# Mutating a minibinder against a Paraglaciecola helix-turn-helix protein

The target is a helix-turn-helix domain-containing protein from Paraglaciecola.

Target sequence: MLDSTRKIFDTAKECFFQHGYSAASIAMISRYSKVSRVTIHKQFSSKETLFRAFIQNFLLEKDVDIQTYINSKGLFWEDTFDFLSQRCTEIFENIPSAIIKADLYHAGQTHCADLLDENRMKTQQAIQMKLCQAINDKQLSLVNIGLSPEEFATNLESVAGGIMLSSSLEDPTEEMKTTLRIYQVASMIVNE

Starting binder: DDDDDDDDGLASYALIRRIAADDDFTVDDIINHPDLSKSMRKVLKWARPRMGDRALKRMLKSV

This is the structural model for those sequences.
């Protein structure tokens, strides 16, 4: 039933975000959701299976954000900073504990690497598409650095992933903007 | 045989807070502690090379 599944996911989100993957349990989710352990087990055979389903659902929501970025009509660096910064802010605000972030990121890479890899590929492809459009529109150029659009977009995605992973940063949005400024300067069109 | 339900991750948070209350603690004092849960030890060992000890120590102090 859709209502019970949604209730399980909402409660799982709260439990994972408050306690991490390691400390969250089916028993805890059952208590907080008021859905029986039997009902949860009919849908999810284990905590790992439930976590994978939760991550998959979370990443489907991120696909909407990627499509919004693809359709954006602003300047490349403004739209790309907003897109990458929004992802960092959402993680930072929803999971304020750095150790819980580390726990969840480790669990994601351990149990959901395939799902996360697909999301990274979609994100890289979106950045590459927007980058190619910006080059065609003469907003920027990669001539001075000798990188292909694919190489540049791959590096941008990797840097964004690294900043999101760092749980020691009080304001990961500012680190994102500062770090990506180097890329912005490197891609400036130099006119004489 | 619910391995995930037997994890004492909450107890590990309490352990970390106790050790990190001493400003002179090291990351090794926590990672190598025999009472740290297996799951939390894996997380910290994974995080250490990615963050470095300075950042990791700040994280541990904030638990």

All structures and binding effects described here are computed, not measured.

## 1. D7Q/A55G/R58A/M59V

Applied to the starting binder, D7Q/A55G/R58A/M59V decreases predicted affinity. Of these binder residues, only M59 in helix 4 makes substantial contact beforehand, resting against target A98 and I99, while R58 just grazes target S168. The shorter valine may fall short of that hydrophobic patch, but the variant cannot be placed reliably and no mutation is isolated. The start remains the running best.

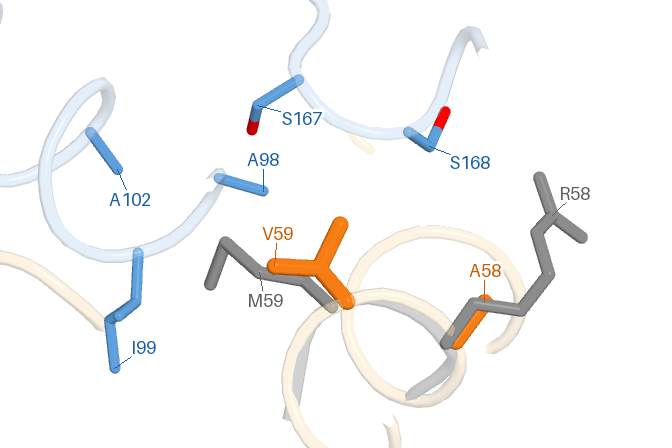
M59V and R58A overlaid on the earlier pose near target A98, I99 and S168, with old side chains gray, new ones orange and target residues blue. These views use one predicted model apiece and draw its polar contacts as dashes; a bond that most other predictions lack is treated as absent in the text.

## 2. D2Y/D4F/S39T/M51Y

D2Y/D4F/S39T/M51Y gives a far poorer predicted binder and is dropped. In the running best, binder D2 in helix 1 forms a salt bridge with target R37, while D4, S39 and M51 only brush target K47, S22 and S168, respectively. Losing the charge pair or adding three bulky rings could be responsible; without a trustworthy pose, the cause stays open.

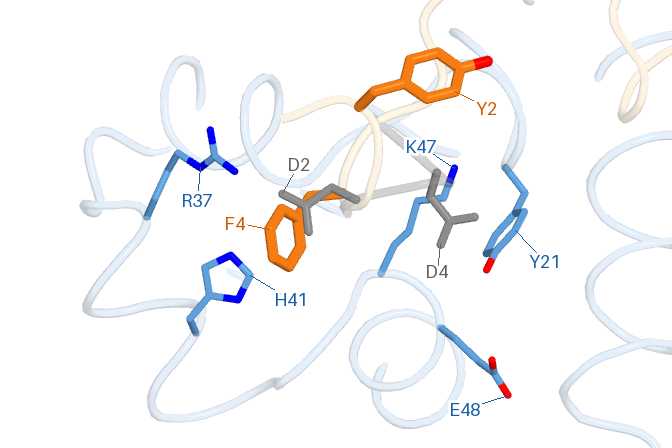
D4F and D2Y superimposed on the earlier pose, with target R37, H41 and K47.

## 3. Y13F

Y13F alone is computed to be strongly unfavorable. Binder Y13, in helix 1, lies against target H19 and I99 and hydrogen-bonds to the H19 backbone. Phenylalanine lacks only the hydroxyl, yet the binding mode becomes uncertain, suggesting that this polar tip helps position the starting binder. Tyrosine stays.

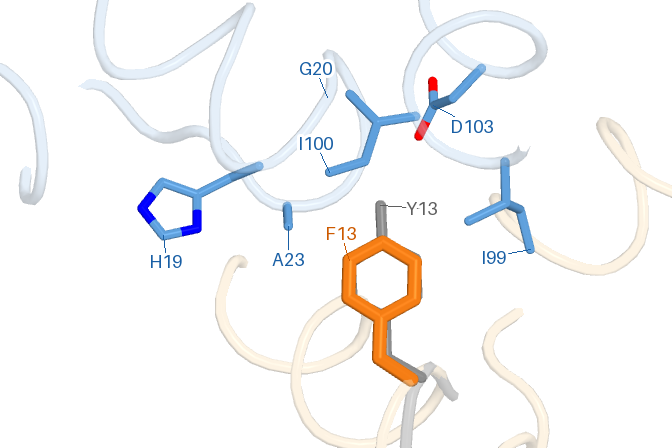
Y13F beside target H19, G20 and I99.

## 4. D6A

With D6A, predicted affinity is essentially unchanged. Binder D6 in helix 1 has no consistent partner, whereas alanine sits against target S25. That small contact brings no clear benefit in this background, so the mutation is not carried forward.

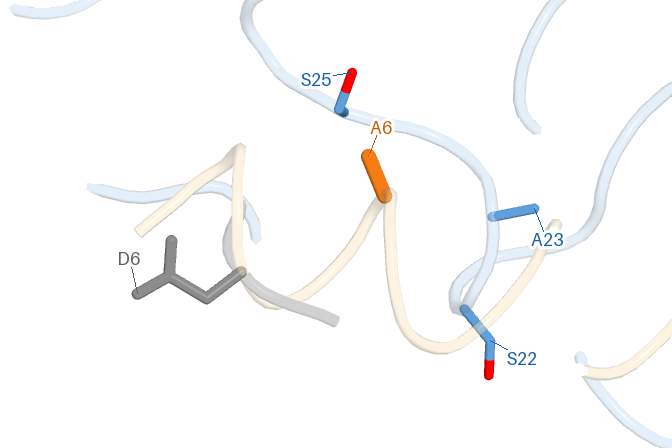
D6A near target S22, A23 and S25, with the old binder overlaid on the new pose.

## 5. G9S/K42R/V43A/A55T

The modelled interface deteriorates sharply with G9S/K42R/V43A/A55T. Beforehand, binder V43 in helix 3 nestles against target A102, D103 and H106, while the other mutated positions contribute little or no contact. Trimming valine to alanine plausibly leaves a gap, although the mutations come together and yield no dependable pose. All are discarded.

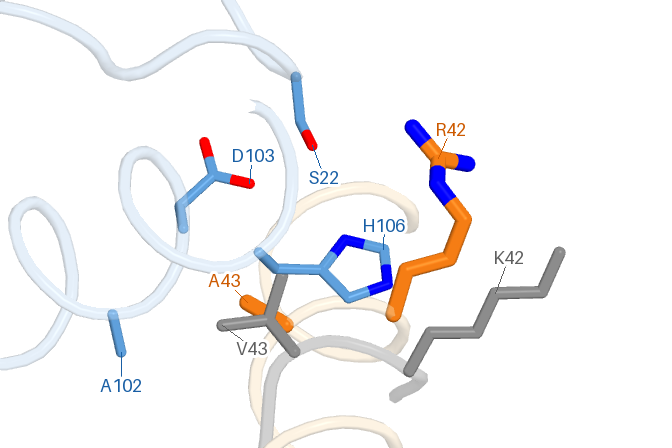
V43A and K42R with target A102, D103 and H106.

## 6. W46F

W46F is computed to be roughly neutral. Binder W46, in helix 3, contacts target Y105, H106, Q109 and L165 and hydrogen-bonds to Q109. Phenylalanine retains the packing against the first three but gives up L165 and the hydrogen bond, so an aromatic ring seems to supply most of what is needed. The start is still the running best.

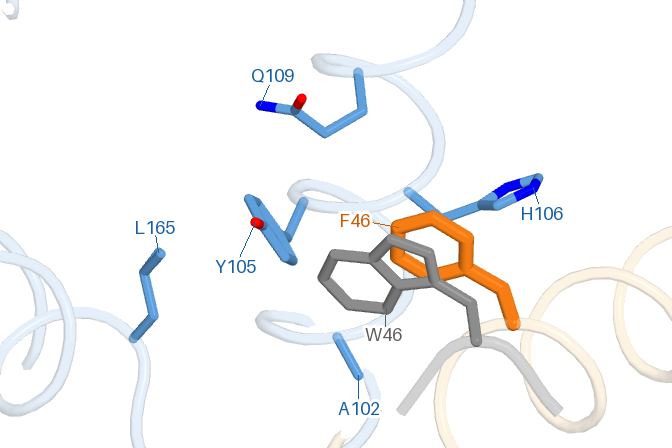
W46F among target Y105, H106, Q109 and L165.

## 7. S39Q

S39Q increases predicted affinity and becomes the running best. Binder S39 in helix 3 hardly reaches target S22, but glutamine settles against it. The longer side chain probably spans the distance while staying polar enough to suit a serine neighbor.

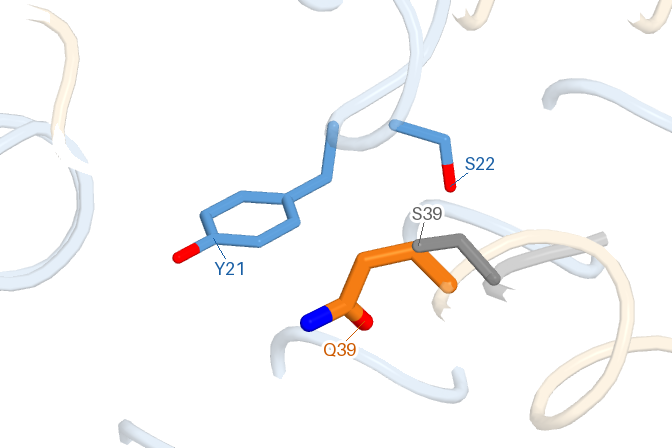
S39Q next to target Y21 and S22.

## 8. D4M/Y13Q/K42Y/W46H

Added to the S39Q design, D4M/Y13Q/K42Y/W46H makes a much poorer predicted binder and is rejected. Binder D4 and K42 are peripheral, but Y13 engages target H19 and I99, and W46 leans on target Y105 and H106. Glutamine removes one aromatic ring and histidine makes the other smaller and more polar. Either could weaken packing, though the new complex is too uncertain to tell.

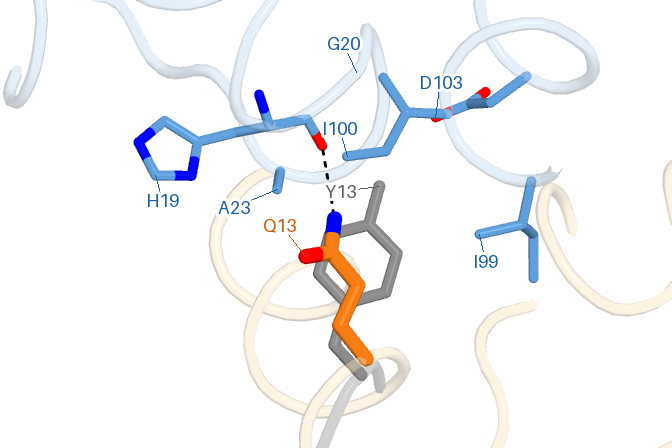
Y13Q with target H19, A23 and I99.

## 9. V43L/W46F/A55G/M59F

Predicted affinity decreases steeply with V43L/W46F/A55G/M59F, and the running best stands. No convincing pose emerges. Since W46F alone is tolerated in design 6, suspicion falls on the others. Leucine may crowd the site of binder V43 against target A102, D103 and H106, and a rigid phenylalanine may fit target A98 and I99 less well than methionine. Glycine could also loosen binder helix 4.

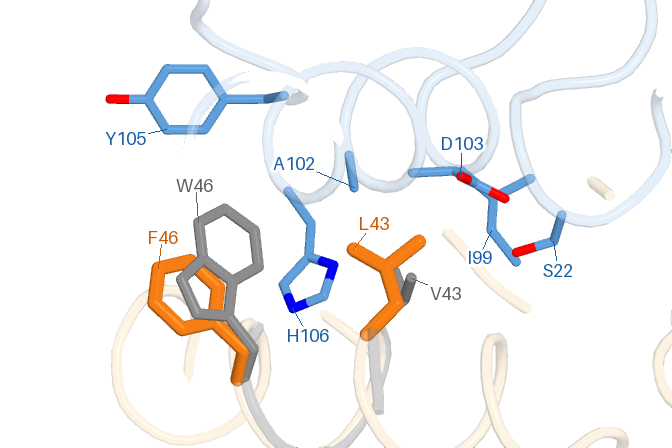
W46F and V43L placed on the earlier pose, with target A102, D103, Y105 and H106.

## 10. M59S

M59S causes the modelled interface to deteriorate severely. Binder M59 covers target A98 and I99, and with serine the binder no longer has a well-defined placement. Together with the valine and phenylalanine combinations, this single mutation suggests that the patch prefers a long, flexible, nonpolar side chain. Methionine is retained.

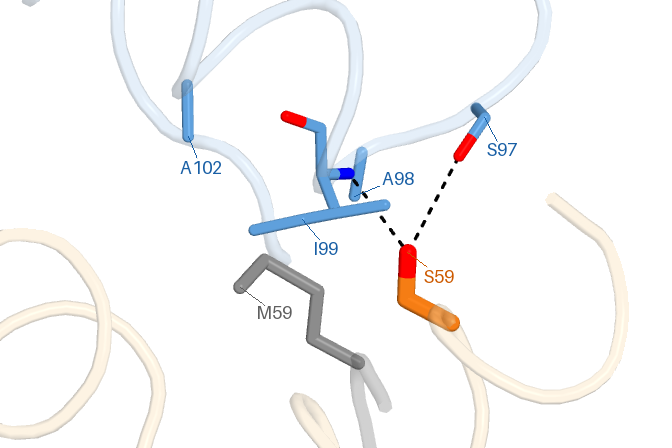
M59S facing target A98, I99 and A102.

## 11. M40F

M40F is computed to be unfavorable and is not kept. Binder M40 in helix 3 touches target I99, and phenylalanine preserves that contact while adding target S22. The contacts therefore do not explain the decline, though a rigid ring may be harder to accommodate.

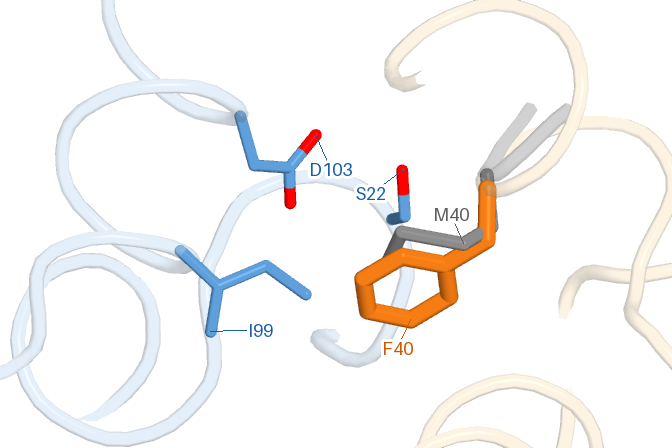
M40F near target S22, I99 and D103.

## 12. K42D

K42D yields a better predicted binder and joins S39Q in the running best. Both lysine and aspartate at this helix 3 position merely skim target H106, but binder W46 regains contact with target L165. The benefit may be indirect, through a small shift of the helix or more suitable overall electrostatics.

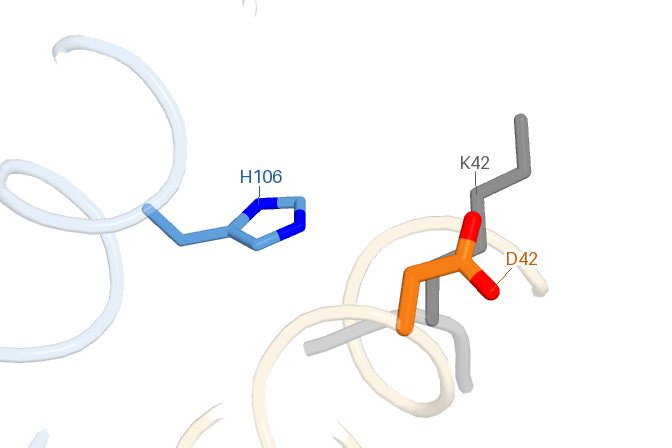
K42D alongside target H106.

## 13. V43Q

V43Q greatly decreases predicted affinity, so valine stays. The fit of binder V43 against target A102, D103 and H106 gives way to an unresolved binding mode. Glutamine is probably too long and polar for this spot. Alanine and leucine also appear in much poorer combinations, consistent with a site that is selective about size and shape.

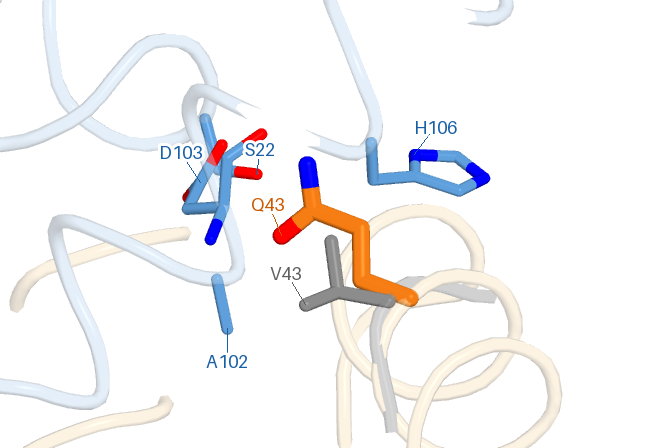
V43Q overlaid on the earlier pose, with target A102, D103 and H106.

## 14. D6A

On the S39Q/K42D background, D6A improves the modelled interface and is carried forward. Binder D6 makes only glancing contact with target S25, whereas alanine rests on target A23, a natural pairing of small nonpolar groups. In design 4 the same mutation meets target S25 instead and is neutral, so its value appears to depend on how the rest of the binder sits.

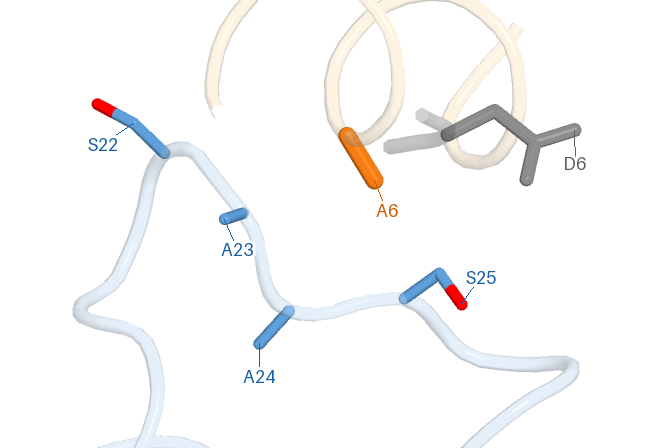
D6A with target S22, A23, A24 and S25.

## 15. G9A/L10R/D24N/W46F

G9A/L10R/D24N/W46F is computed to be favorable and becomes the running best. In binder helix 1, A9 packs against target S22 and A23, which glycine scarcely reaches, and R10 replaces leucine's packing on target A23 with a hydrogen bond to its backbone. Binder loop position 24 has no steady contact either way. F46 keeps target Y105 and H106 and trades L165 for Q109.

Elsewhere, binder D2 gains contact with target S25 and I26, including a hydrogen bond to the I26 backbone. Binder Y13 loses its hydrogen bond to target H19, so that bond is apparently dispensable here. Helix 1 may be better seated, but no single mutation can take the credit.

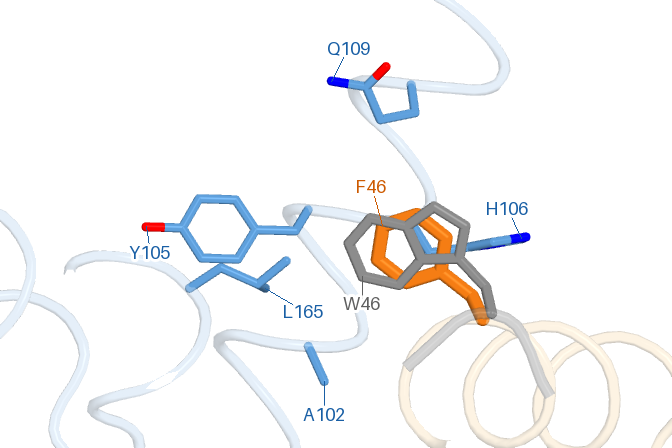
W46F surrounded by target Y105, H106, Q109 and L165.

## 16. A6D

The reversion A6D produces a far poorer predicted binder and is discarded. Aspartate retains only a trace of alanine's contact with target A23. Binder D3 loses both its hydrogen bond to target S25 and its salt bridge with target R37, and binder R10 loses its bond to the A23 backbone. A new salt bridge between binder D5 and target K47 does not compensate. A charged group at position 6 seems to unsettle this whole stretch of helix 1.

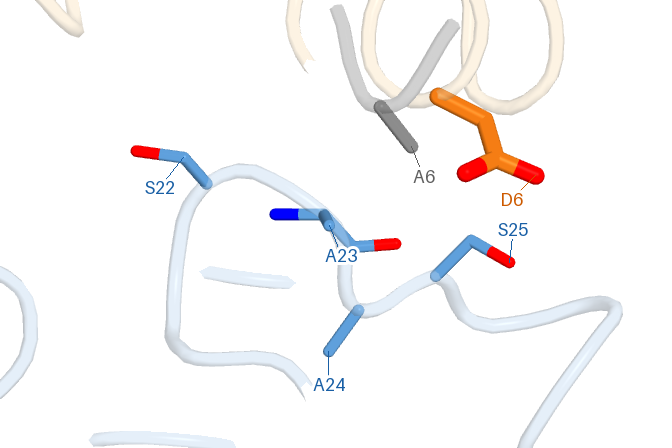
A6D beside target S22, A23 and S25.

## The overall best design

Design 15 is the best overall, carrying D6A/G9A/L10R/D24N/S39Q/K42D/W46F. It is a far better predicted binder than the start, and its interface is modelled with confidence.

Final sequence: DDDDDADDARASYALIRRIAADDNFTVDDIINHPDLSKQMRDVLKFARPRMGDRALKRMLKSV

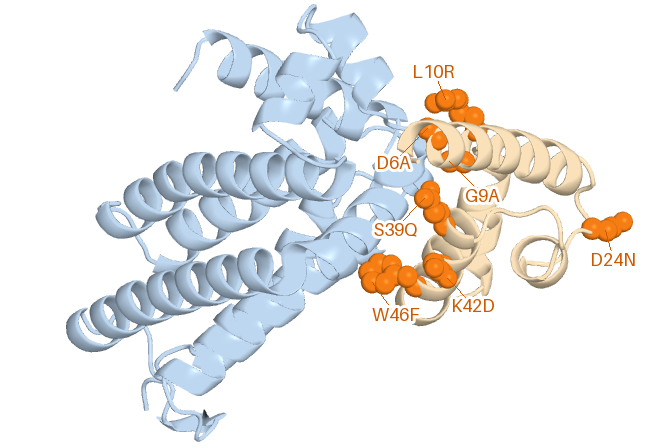
The whole final complex, with the target pale blue, the binder pale orange and side chains that differ from the start as orange spheres.

## What this target wants from a binder

The predictions favor closely fitted hydrophobic packing around target I99, supplied by binder Y13, M40, M59 and V63. Tyrosine is preferred at 13, and flexible methionines at 40 and 59. Binder position 43 is best served by a compact valine against target A102, D103 and H106, while position 46 accepts tryptophan or phenylalanine against target Y105 and H106.

Along binder helix 1, the favored arrangement puts alanines at 6 and 9 against target A23, with the evidence clearest for position 6. Polar contacts surround them: binder D2 and R10 bond to the target backbone, and D3 pairs with target S25 and R37. At the interface edge, the models prefer glutamine at binder position 39 and aspartate at 42.

The predictions argue against polar replacements at binder positions 43 and 59, phenylalanine at 13 or 40, and aspartate at 6 once helix 1 is seated against target A23.